# A nanobody against the helical face of an NTF2 fold immunity protein

The surface covered by the nanobody was largely helical, with acidic side chains interspersed among tyrosines and isoleucines. It belonged to an NTF2 fold immunity protein domain-containing protein from Pseudomonadota, possibly represented here by a single domain.

Target sequence: MFAKDVFICFMNEMYEWESYAIDIGLVDNIEKHRKIVKNIFNKYCTSKDRKRGKPNILSASAISNYDLSTQPIYNIEDKDKKLIIYTKQTNKAENNFRYTLILRNGKWLIDKKEISYDDGENWEKSIL

Starting nanobody: QVQLQESGGGLVQAGGSLRLSCAASGRTDSIHTMGWFRQAPGKEREFVAAIYFGIGATNYADSVKGRFTISRDNAKNTVYLQMNSLKPEDTAVYYCAAKSFDSGGLIYVYWGQGTQVTVSS

Predicted starting complex, target first:
């Protein structure tokens, strides 16, 4: 599975999960949701401890951070065992994101997400 | 661009079973969720069941839990609604619906024409 495909699958499955969480309620079903999101992270992400984010802390929003139609890819930097995917929101905030993927044991995995509020000049850690 | 076609409706005695099918055609690669809704005469359309393709989750209205099962043919864009222990109050037109990543992916934007289910006592 190519790195770009891993990223797209992750974003689509997370968006689908948000749709499900909105449909059935997040709070009343929190442990079911945690199991689903943990499965998605296990498939597509590195196994690091994300104490302040998913799957440990869950949130779902009708204005999704996983909707690629409102946050399209505009650049990809390919480096041997590392790939960086850049997206930009189409809303008035126009935030930039970059996602670092790494190749481990023949699998591309998403390692981190960063945000830029100044069109790519400066980058900060962001929750995946 | 997506067309949904229901089948399998009909007349059945209370306590009986029916299986509805919904086949999706057209631009189906971006469909991520399919579901069933129903509308009885003089009532608002109500949610029945949904299946979420990528995450493999299901959702059921309280009125049908334990009696109805939604499932998907993995090789096809077809979903089924197995309806067991049918009651007269299940009588309605049943509609298939779909959500797509391409069309505001949190709402059902594609709808079938409906299939009549009639449960006699």
């Amino acid at each position: 599975m190519f790195a770009k495909d891993v990223f797209i699958c992750f974003m689509n499955e997370m968006y689908e999960w948000e749709s499900y969480a909105i449909d059935i309620g997040l709070v009343d079903n929190i442990e079911k949701h945690r199991k689903i999101v943990k499965n998605i992270f296990n498939k597509y992400c590195t196994s690091k401890d994300r104490k302040r984010g998913k799957p440990n802390i869950l949130s779902a929003s009708a204005i999704s951070n996983y909707d690629l139609s409102t946050q399209p890819i505009y650049n990809i930097e390919d480096k041997d065992k590392k790939l960086i995917i850049y997206t930009k929101q189409t809303n008035k905030a126009e935030n930039n994101f970059r996602y670092t993927l790494i190749l481990r044991n023949g699998k591309w995995l998403i390692d981190k997400k960063e945000i830029s509020y100044d069109d790519g000049e400066n980058w900060e850690k962001s929750i995946l | 661009q997506v067309q949904l076609q229901e089948s399998g409706g009909g007349l059945v005695q209370a306590g009986g079973s029916l299986r509805l099918s919904c086949a999706a055609s057209g631009r189906t690669d971006s469909i991520h969720t399919m579901g069933w809704f129903r509308q009885a005469p003089g009532k608002e359309r109500e949610f029945v069941a949904a299946i979420y393709f990528g995450i493999g989750a299901t959702n059921y209205a309280d009125s049908v839990k334990g009696r109805f099962t939604i499932s998907r043919d993995n090789a096809k864009n077809t979903v089924y609604l197995q309806m067991n222990s049918l009651k007269p109050e299940d009588t309605a037109v049943y509609y298939c619906a779909a959500k797509s990543f391409d069309s505001g992916g949190l709402i059902y934007v594609y709808w079938g024409q409906g299939t009549q289910v009639t449960v006699s006592s």

Residues are numbered sequentially along each chain, without an antibody numbering scheme. All structures and binding effects were computed, and none was tested experimentally.

In the starting model, the binder's CDR2 loop lay across target Glu16, Tyr20, Asp23 and Ile24. CDR3 covered the target around Asn12, Tyr15 and Ser19, and CDR1 met target Glu16. Each round introduced swaps into the best design so far and was judged against it.

## Round 1: Tyr52, Ile55, Phe101 and Leu106

Together, Tyr52→Trp, Ile55→Met, Phe101→Ile and Leu106→Arg were predicted to impair binding severely. In CDR2, Tyr52 had hydrogen-bonded to target Asp23, and Ile55 had rested against target Glu16, Tyr20 and Ile36. In CDR3, Phe101 and Leu106 had both leaned on target Tyr15. The variant could not be placed reliably, so its contacts were unknown. Removing a hydroxyl and putting a charge at a packing position were both possible liabilities.

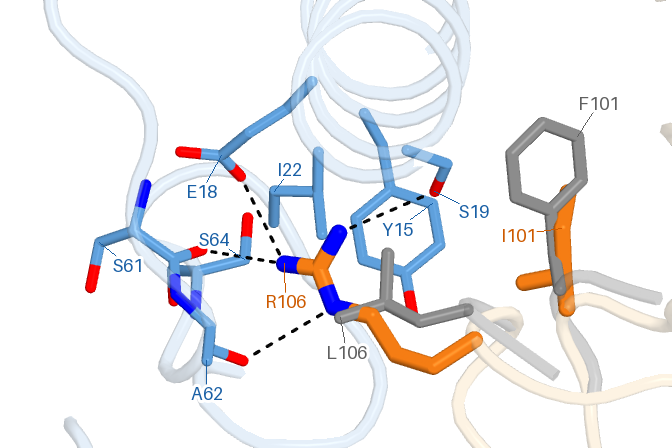
Leu106→Arg and Phe101→Ile, with old side chains in gray, new ones in orange, and target residues including Tyr15, Ser19 and Ala62 in blue. Throughout, dashed lines are the polar contacts of just the one model drawn; the text counts only contacts that most of the models share.

## Round 2: His32 and Ile55

The pair His32→Lys and Ile55→Met scored far below the starting design. Binder His32, in CDR1, had lain against target Glu16, which also took a hydrogen bond from the backbone of binder Ile55. No dependable binding geometry emerged afterward. Flexible chains may have substituted poorly for a ring and a branched side chain, but their effects could not be separated.

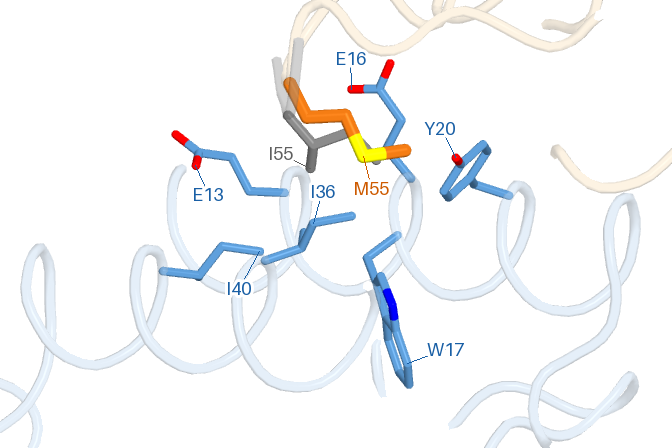
Ile55→Met among target Glu13, Glu16, Trp17, Tyr20, Ile36 and Ile40.

## Round 3: Phe53, Gly56, Lys99 and Phe101

With Phe53→Tyr, Gly56→Asn, Lys99→Ser and Phe101→Met, the modelled interface deteriorated sharply. Lys99 in CDR3 had formed a salt bridge with target Asp23 and a hydrogen bond to target Ser19, while both CDR2 residues had bordered target Glu16. Short, neutral serine could not preserve an ion pair. That was a plausible cause, although the accompanying swaps and the variant's uncertain placement left it unproven.

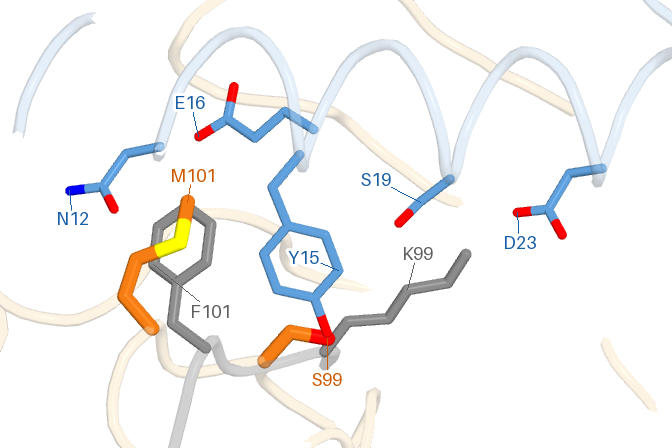
Phe101→Met and Lys99→Ser with target Asn12, Tyr15, Glu16, Ser19 and Asp23.

## Round 4: His32

On its own, His32→Asn was predicted to be damaging. Histidine had packed against target Glu16, whereas the smaller asparagine only grazed it. Both side chains can form hydrogen bonds, so the loss suggested that this CDR1 position needed reach or surface area that polarity alone could not replace.

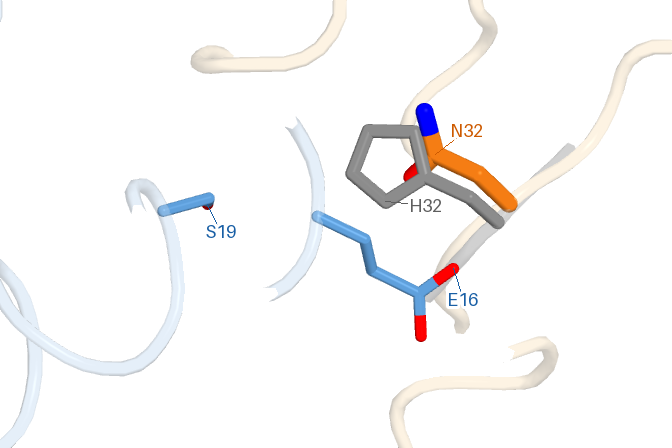
His32→Asn beside target Glu16 and Ser19.

## Round 5: Tyr52 and Ile55

Combining Tyr52→Phe with Ile55→Thr was predicted to impair binding greatly. Phenylalanine kept the ring that had met target Glu16 and Tyr20 but had no hydroxyl to offer target Asp23. Threonine was smaller and more polar than the isoleucine that had adjoined target Tyr20 and Ile36. Either change might have explained why the model no longer settled on a clear complex.

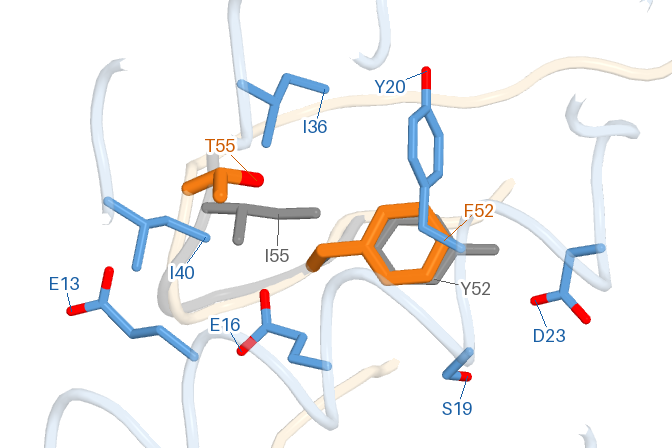
Ile55→Thr and Tyr52→Phe, overlaid on the earlier design's pose, near target Glu16, Tyr20, Asp23 and Ile36.

## Round 6: Ser100 and Phe101

The CDR3 swaps Ser100→Ala and Phe101→Ile scored far below the starting design. Ser100 had made no lasting contact with the target, while Phe101 had covered target Asn12 and Tyr15. The variant's position was unresolved. Losing a flat ring beside the target's tyrosine was the more direct explanation, though the serine could have helped shape the loop.

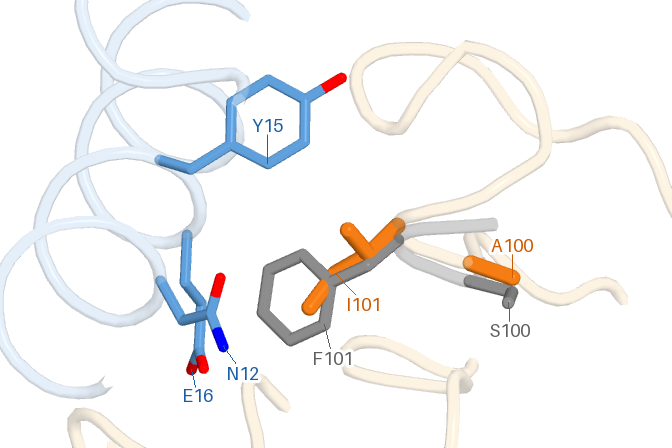
Phe101→Ile and Ser100→Ala with target Asn12, Tyr15 and Glu16.

## Round 7: Ile55

The single swap Ile55→Asn was predicted to be highly damaging. Isoleucine had presented a hydrocarbon surface to target Tyr20 and Ile36, and with asparagine the nanobody had no reliable placement. A polar amide probably gained too little there to repay the cost of shedding water. The starting nanobody remained the best design so far.

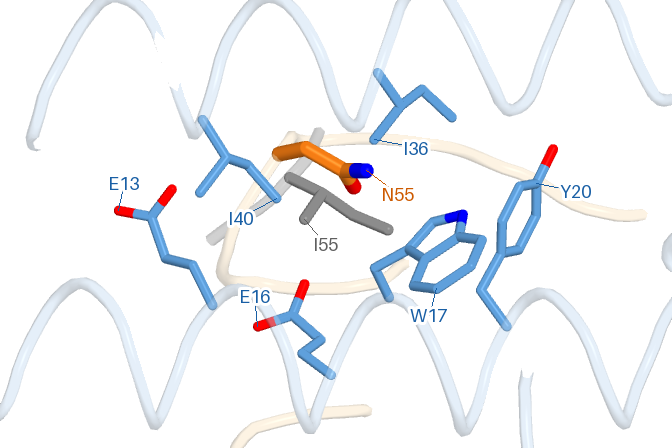
Ile55→Asn, superimposed on the earlier design's pose, with target Glu16, Trp17, Tyr20 and Ile36.

## Round 8: His32 and Ser103

With His32→Arg and Ser103→Val, the modelled interface improved. Arginine kept the packing against target Glu16 and added hydrogen bonds to the backbone of target Tyr15 and Glu16. Its long chain ends in a flat, positive group well suited to donating such bonds on an acidic surface. Position 103 in CDR3 had no persistent target contact before or after, making Arg32 the likelier contributor, although it was not isolated. Both swaps were carried forward.

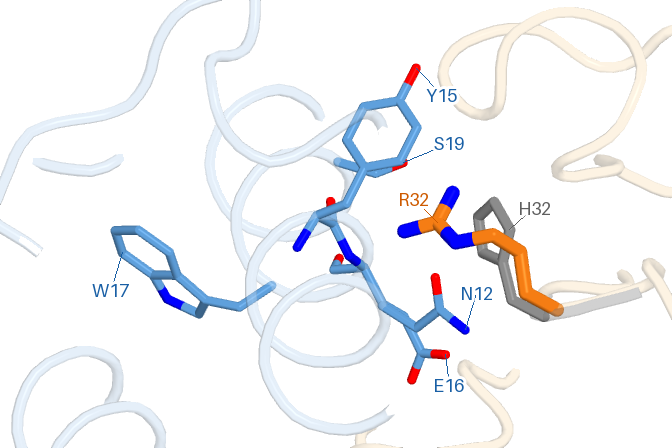
His32→Arg alongside target Asn12, Tyr15, Glu16, Trp17 and Ser19.

## Round 9: Phe53, Gly54, Ile55 and Ala57

A CDR2 variant carrying Phe53→Trp, Gly54→Ser, Ile55→Val and Ala57→Ser scored far below the best design so far. In that design, binder Ile55 had nestled among target Glu13, Glu16, Trp17, Tyr20 and Ile36, and binder Ala57 had touched target Tyr20. The variant gave no trustworthy arrangement. Trimming one side chain and making the other polar may have weakened this patch, but no single swap could be blamed.

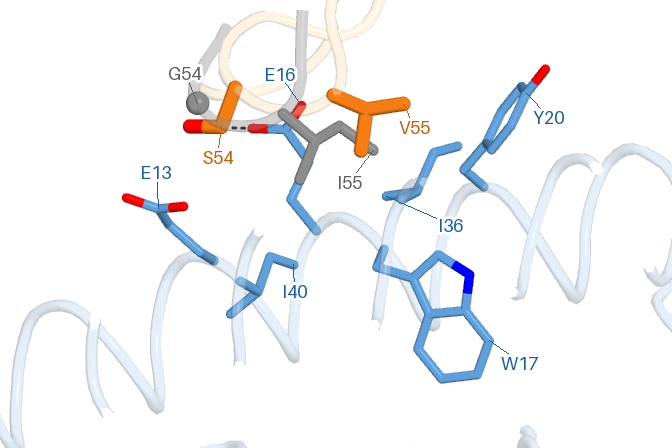
Ile55→Val and Gly54→Ser near target Glu13, Glu16, Trp17, Tyr20 and Ile36.

## Round 10: Asn59

Asn59→Asp made the modelled interface deteriorate greatly. This CDR2 residue lay against target Ile24 in both models, so the contacts did not explain the result. Because the swap preserved shape while adding a negative charge, repulsion from the acidic helix, perhaps from target Asp23, was a reasonable inference.

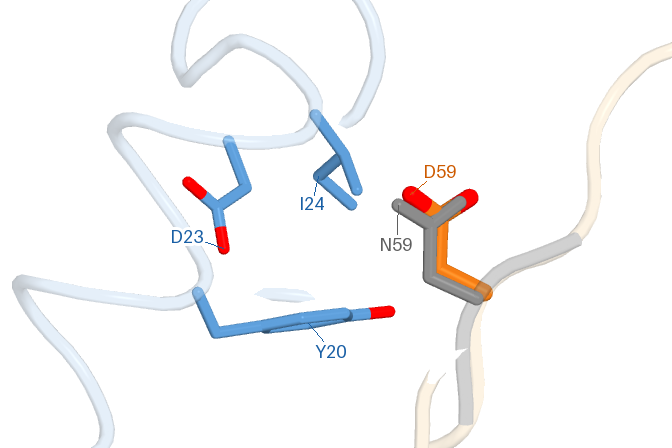
Asn59→Asp with target Tyr20, Asp23 and Ile24.

## Round 11: Arg32, Phe53, Lys99 and Phe101

The set Arg32→Asn, Phe53→Ile, Lys99→Arg and Phe101→Leu was predicted to impair binding. Binder Asn32 still touched target Glu16 but lacked arginine's hydrogen bonds to the target backbone. Elsewhere in the binder, the Ile53 backbone bonded to target Glu16, and Leu101 met target Asn12 and Tyr15. Arg99 kept the salt bridge to target Asp23 without the bond to target Ser19. Shortening position 32 was a likely cost, given round 4, but the combined result concealed each swap's effect.

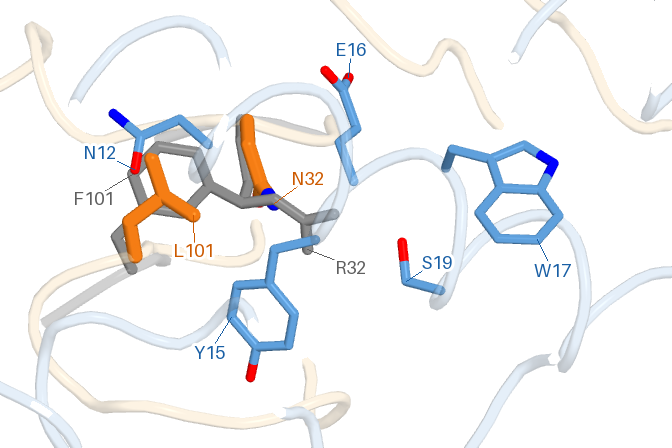
Phe101→Leu and Arg32→Asn beside target Asn12, Tyr15, Glu16 and Ser19.

## Round 12: Arg32

Arg32→Phe was predicted to be tolerated, scoring about level with the best design so far. The ring spread over target Tyr15, Glu16 and Ser19 in place of arginine's hydrogen bonds, while binder Ile55 lost touch with target Trp17. Broader packing apparently compensated, implying that a positive charge was not essential here. With no clear gain, Arg32 was retained.

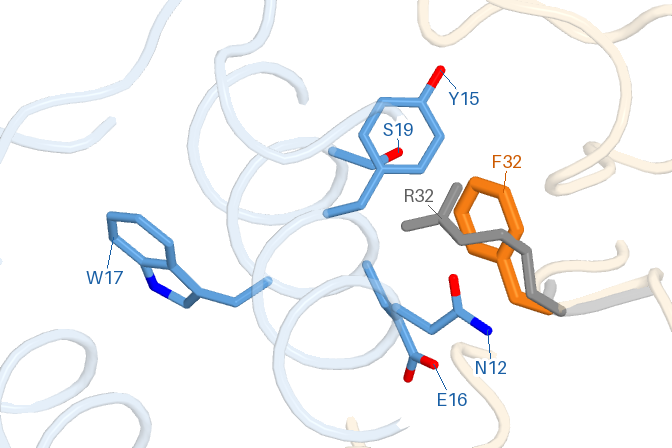
Arg32→Phe with target Asn12, Tyr15, Glu16, Trp17 and Ser19.

## Round 13: Ile55

Ile55→His was predicted to impair binding severely. Isoleucine had fitted a site lined partly by target Trp17, Tyr20 and Ile36, and the histidine variant could not be positioned with any certainty. Taken with round 7, this suggested that polar side chains suited the site poorly. Methionine and valine had appeared only in combinations, all unfavorable, so even a nonpolar replacement could not be assumed safe.

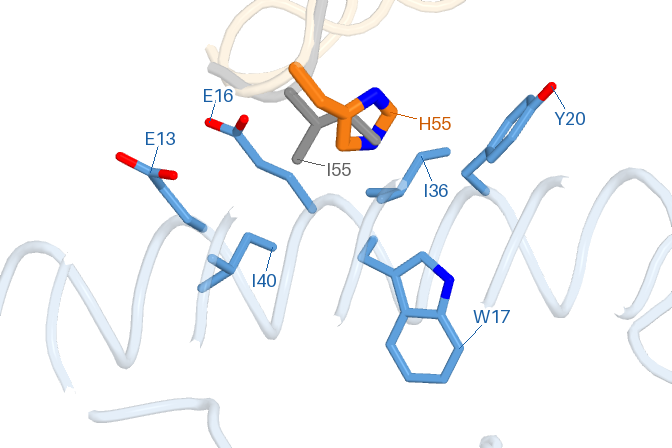
Ile55→His among target Glu13, Glu16, Trp17, Tyr20, Ile36 and Ile40.

## Round 14: Lys99

On its own, Lys99→Arg was predicted to be highly advantageous. The salt bridge to target Asp23 persisted, while the hydrogen bond to target Ser19 passed to binder Arg32, which also gained packing and a hydrogen bond with target Tyr15. Meanwhile, target Glu16 lost its contact with binder Tyr52 and its bonds to the backbone of binder Gly54 and Ile55.

Arginine's forked end may have paired better with the carboxylate and let the loops resettle. The same swap had been present in round 11, where the other changes, including removal of Arg32, apparently masked or prevented its benefit. Arg99 was carried forward.

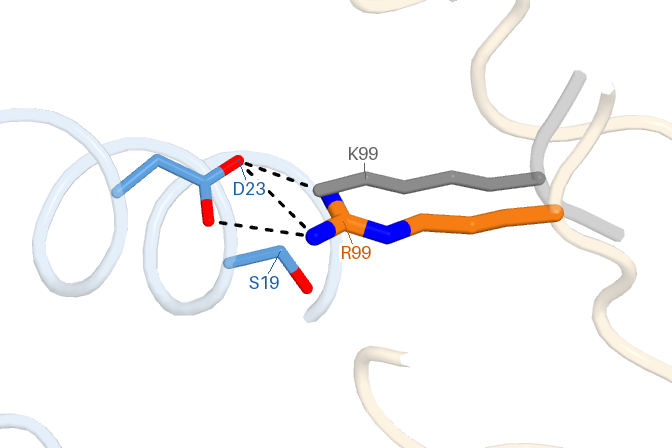
Lys99→Arg beside target Ser19 and Asp23.

## Round 15: Asp29, Phe53, Gly54 and Phe101

Together, Asp29→Phe, Phe53→Ile, Gly54→Ser and Phe101→Tyr scored above the best design so far. Binder Ser54 settled against target Glu13, which glycine had only brushed, and binder Tyr101 preserved the ring's contact with target Asn12 and Tyr15. Binder position 53 gave up a backbone hydrogen bond to target Glu16, and position 29 in CDR1 remained without a stable target contact. Closer packing or removal of a negative charge could have helped, but neither was tested separately. All four swaps were kept.

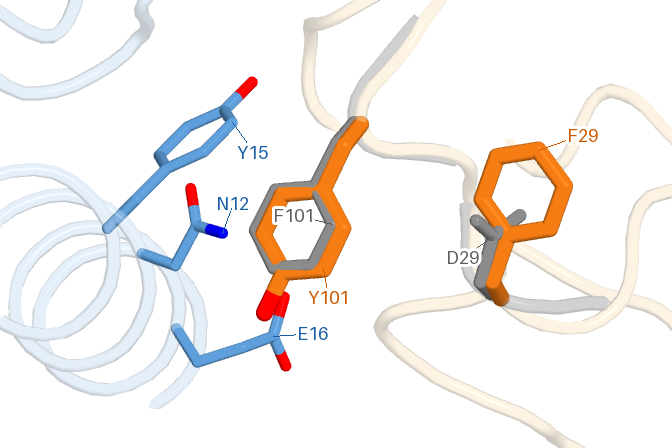
Phe101→Tyr and Asp29→Phe with target Asn12, Tyr15 and Glu16.

## The resulting design and the target's preferences

The design from round 15 was the best overall and scored far above the starting nanobody. It carried Asp29→Phe, His32→Arg, Phe53→Ile, Gly54→Ser, Lys99→Arg, Phe101→Tyr and Ser103→Val.

Final nanobody: QVQLQESGGGLVQAGGSLRLSCAASGRTFSIRTMGWFRQAPGKEREFVAAIYISIGATNYADSVKGRFTISRDNAKNTVYLQMNSLKPEDTAVYYCAARSYDVGGLIYVYWGQGTQVTVSS

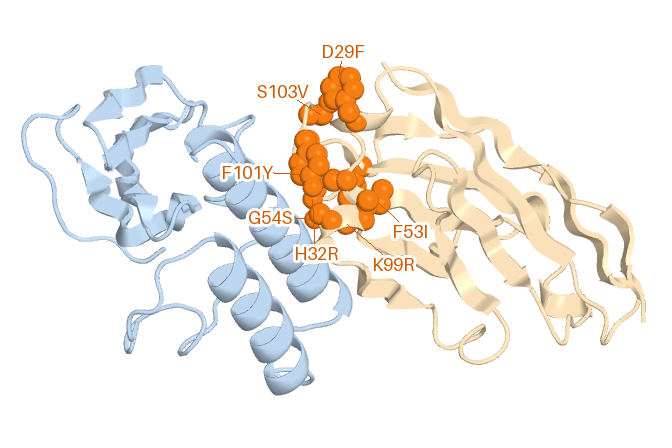
The whole final complex, with the target in pale blue, the binder in pale orange and the side chains that differ from the start as orange spheres.

The predictions favored a binder that paired with the helix's acidic groups while covering its nonpolar patches. The clearest gain came from arginine at binder position 99, opposite target Asp23. At binder position 32, they favored a large side chain with a flat group, arginine or phenylalanine, reaching target Tyr15 and Glu16. At binder position 55, they favored keeping isoleucine against target Trp17 and Tyr20, since every variant that replaced it fared far worse.

Support was less direct for binder Tyr52 bonding to target Asp23, and for an aromatic ring at binder position 101 over target Asn12 and Tyr15, because these changed only in combinations. The binder swaps that the predictions most clearly disfavored were a short amide at position 32, a polar side chain at position 55 and a negative charge at position 59.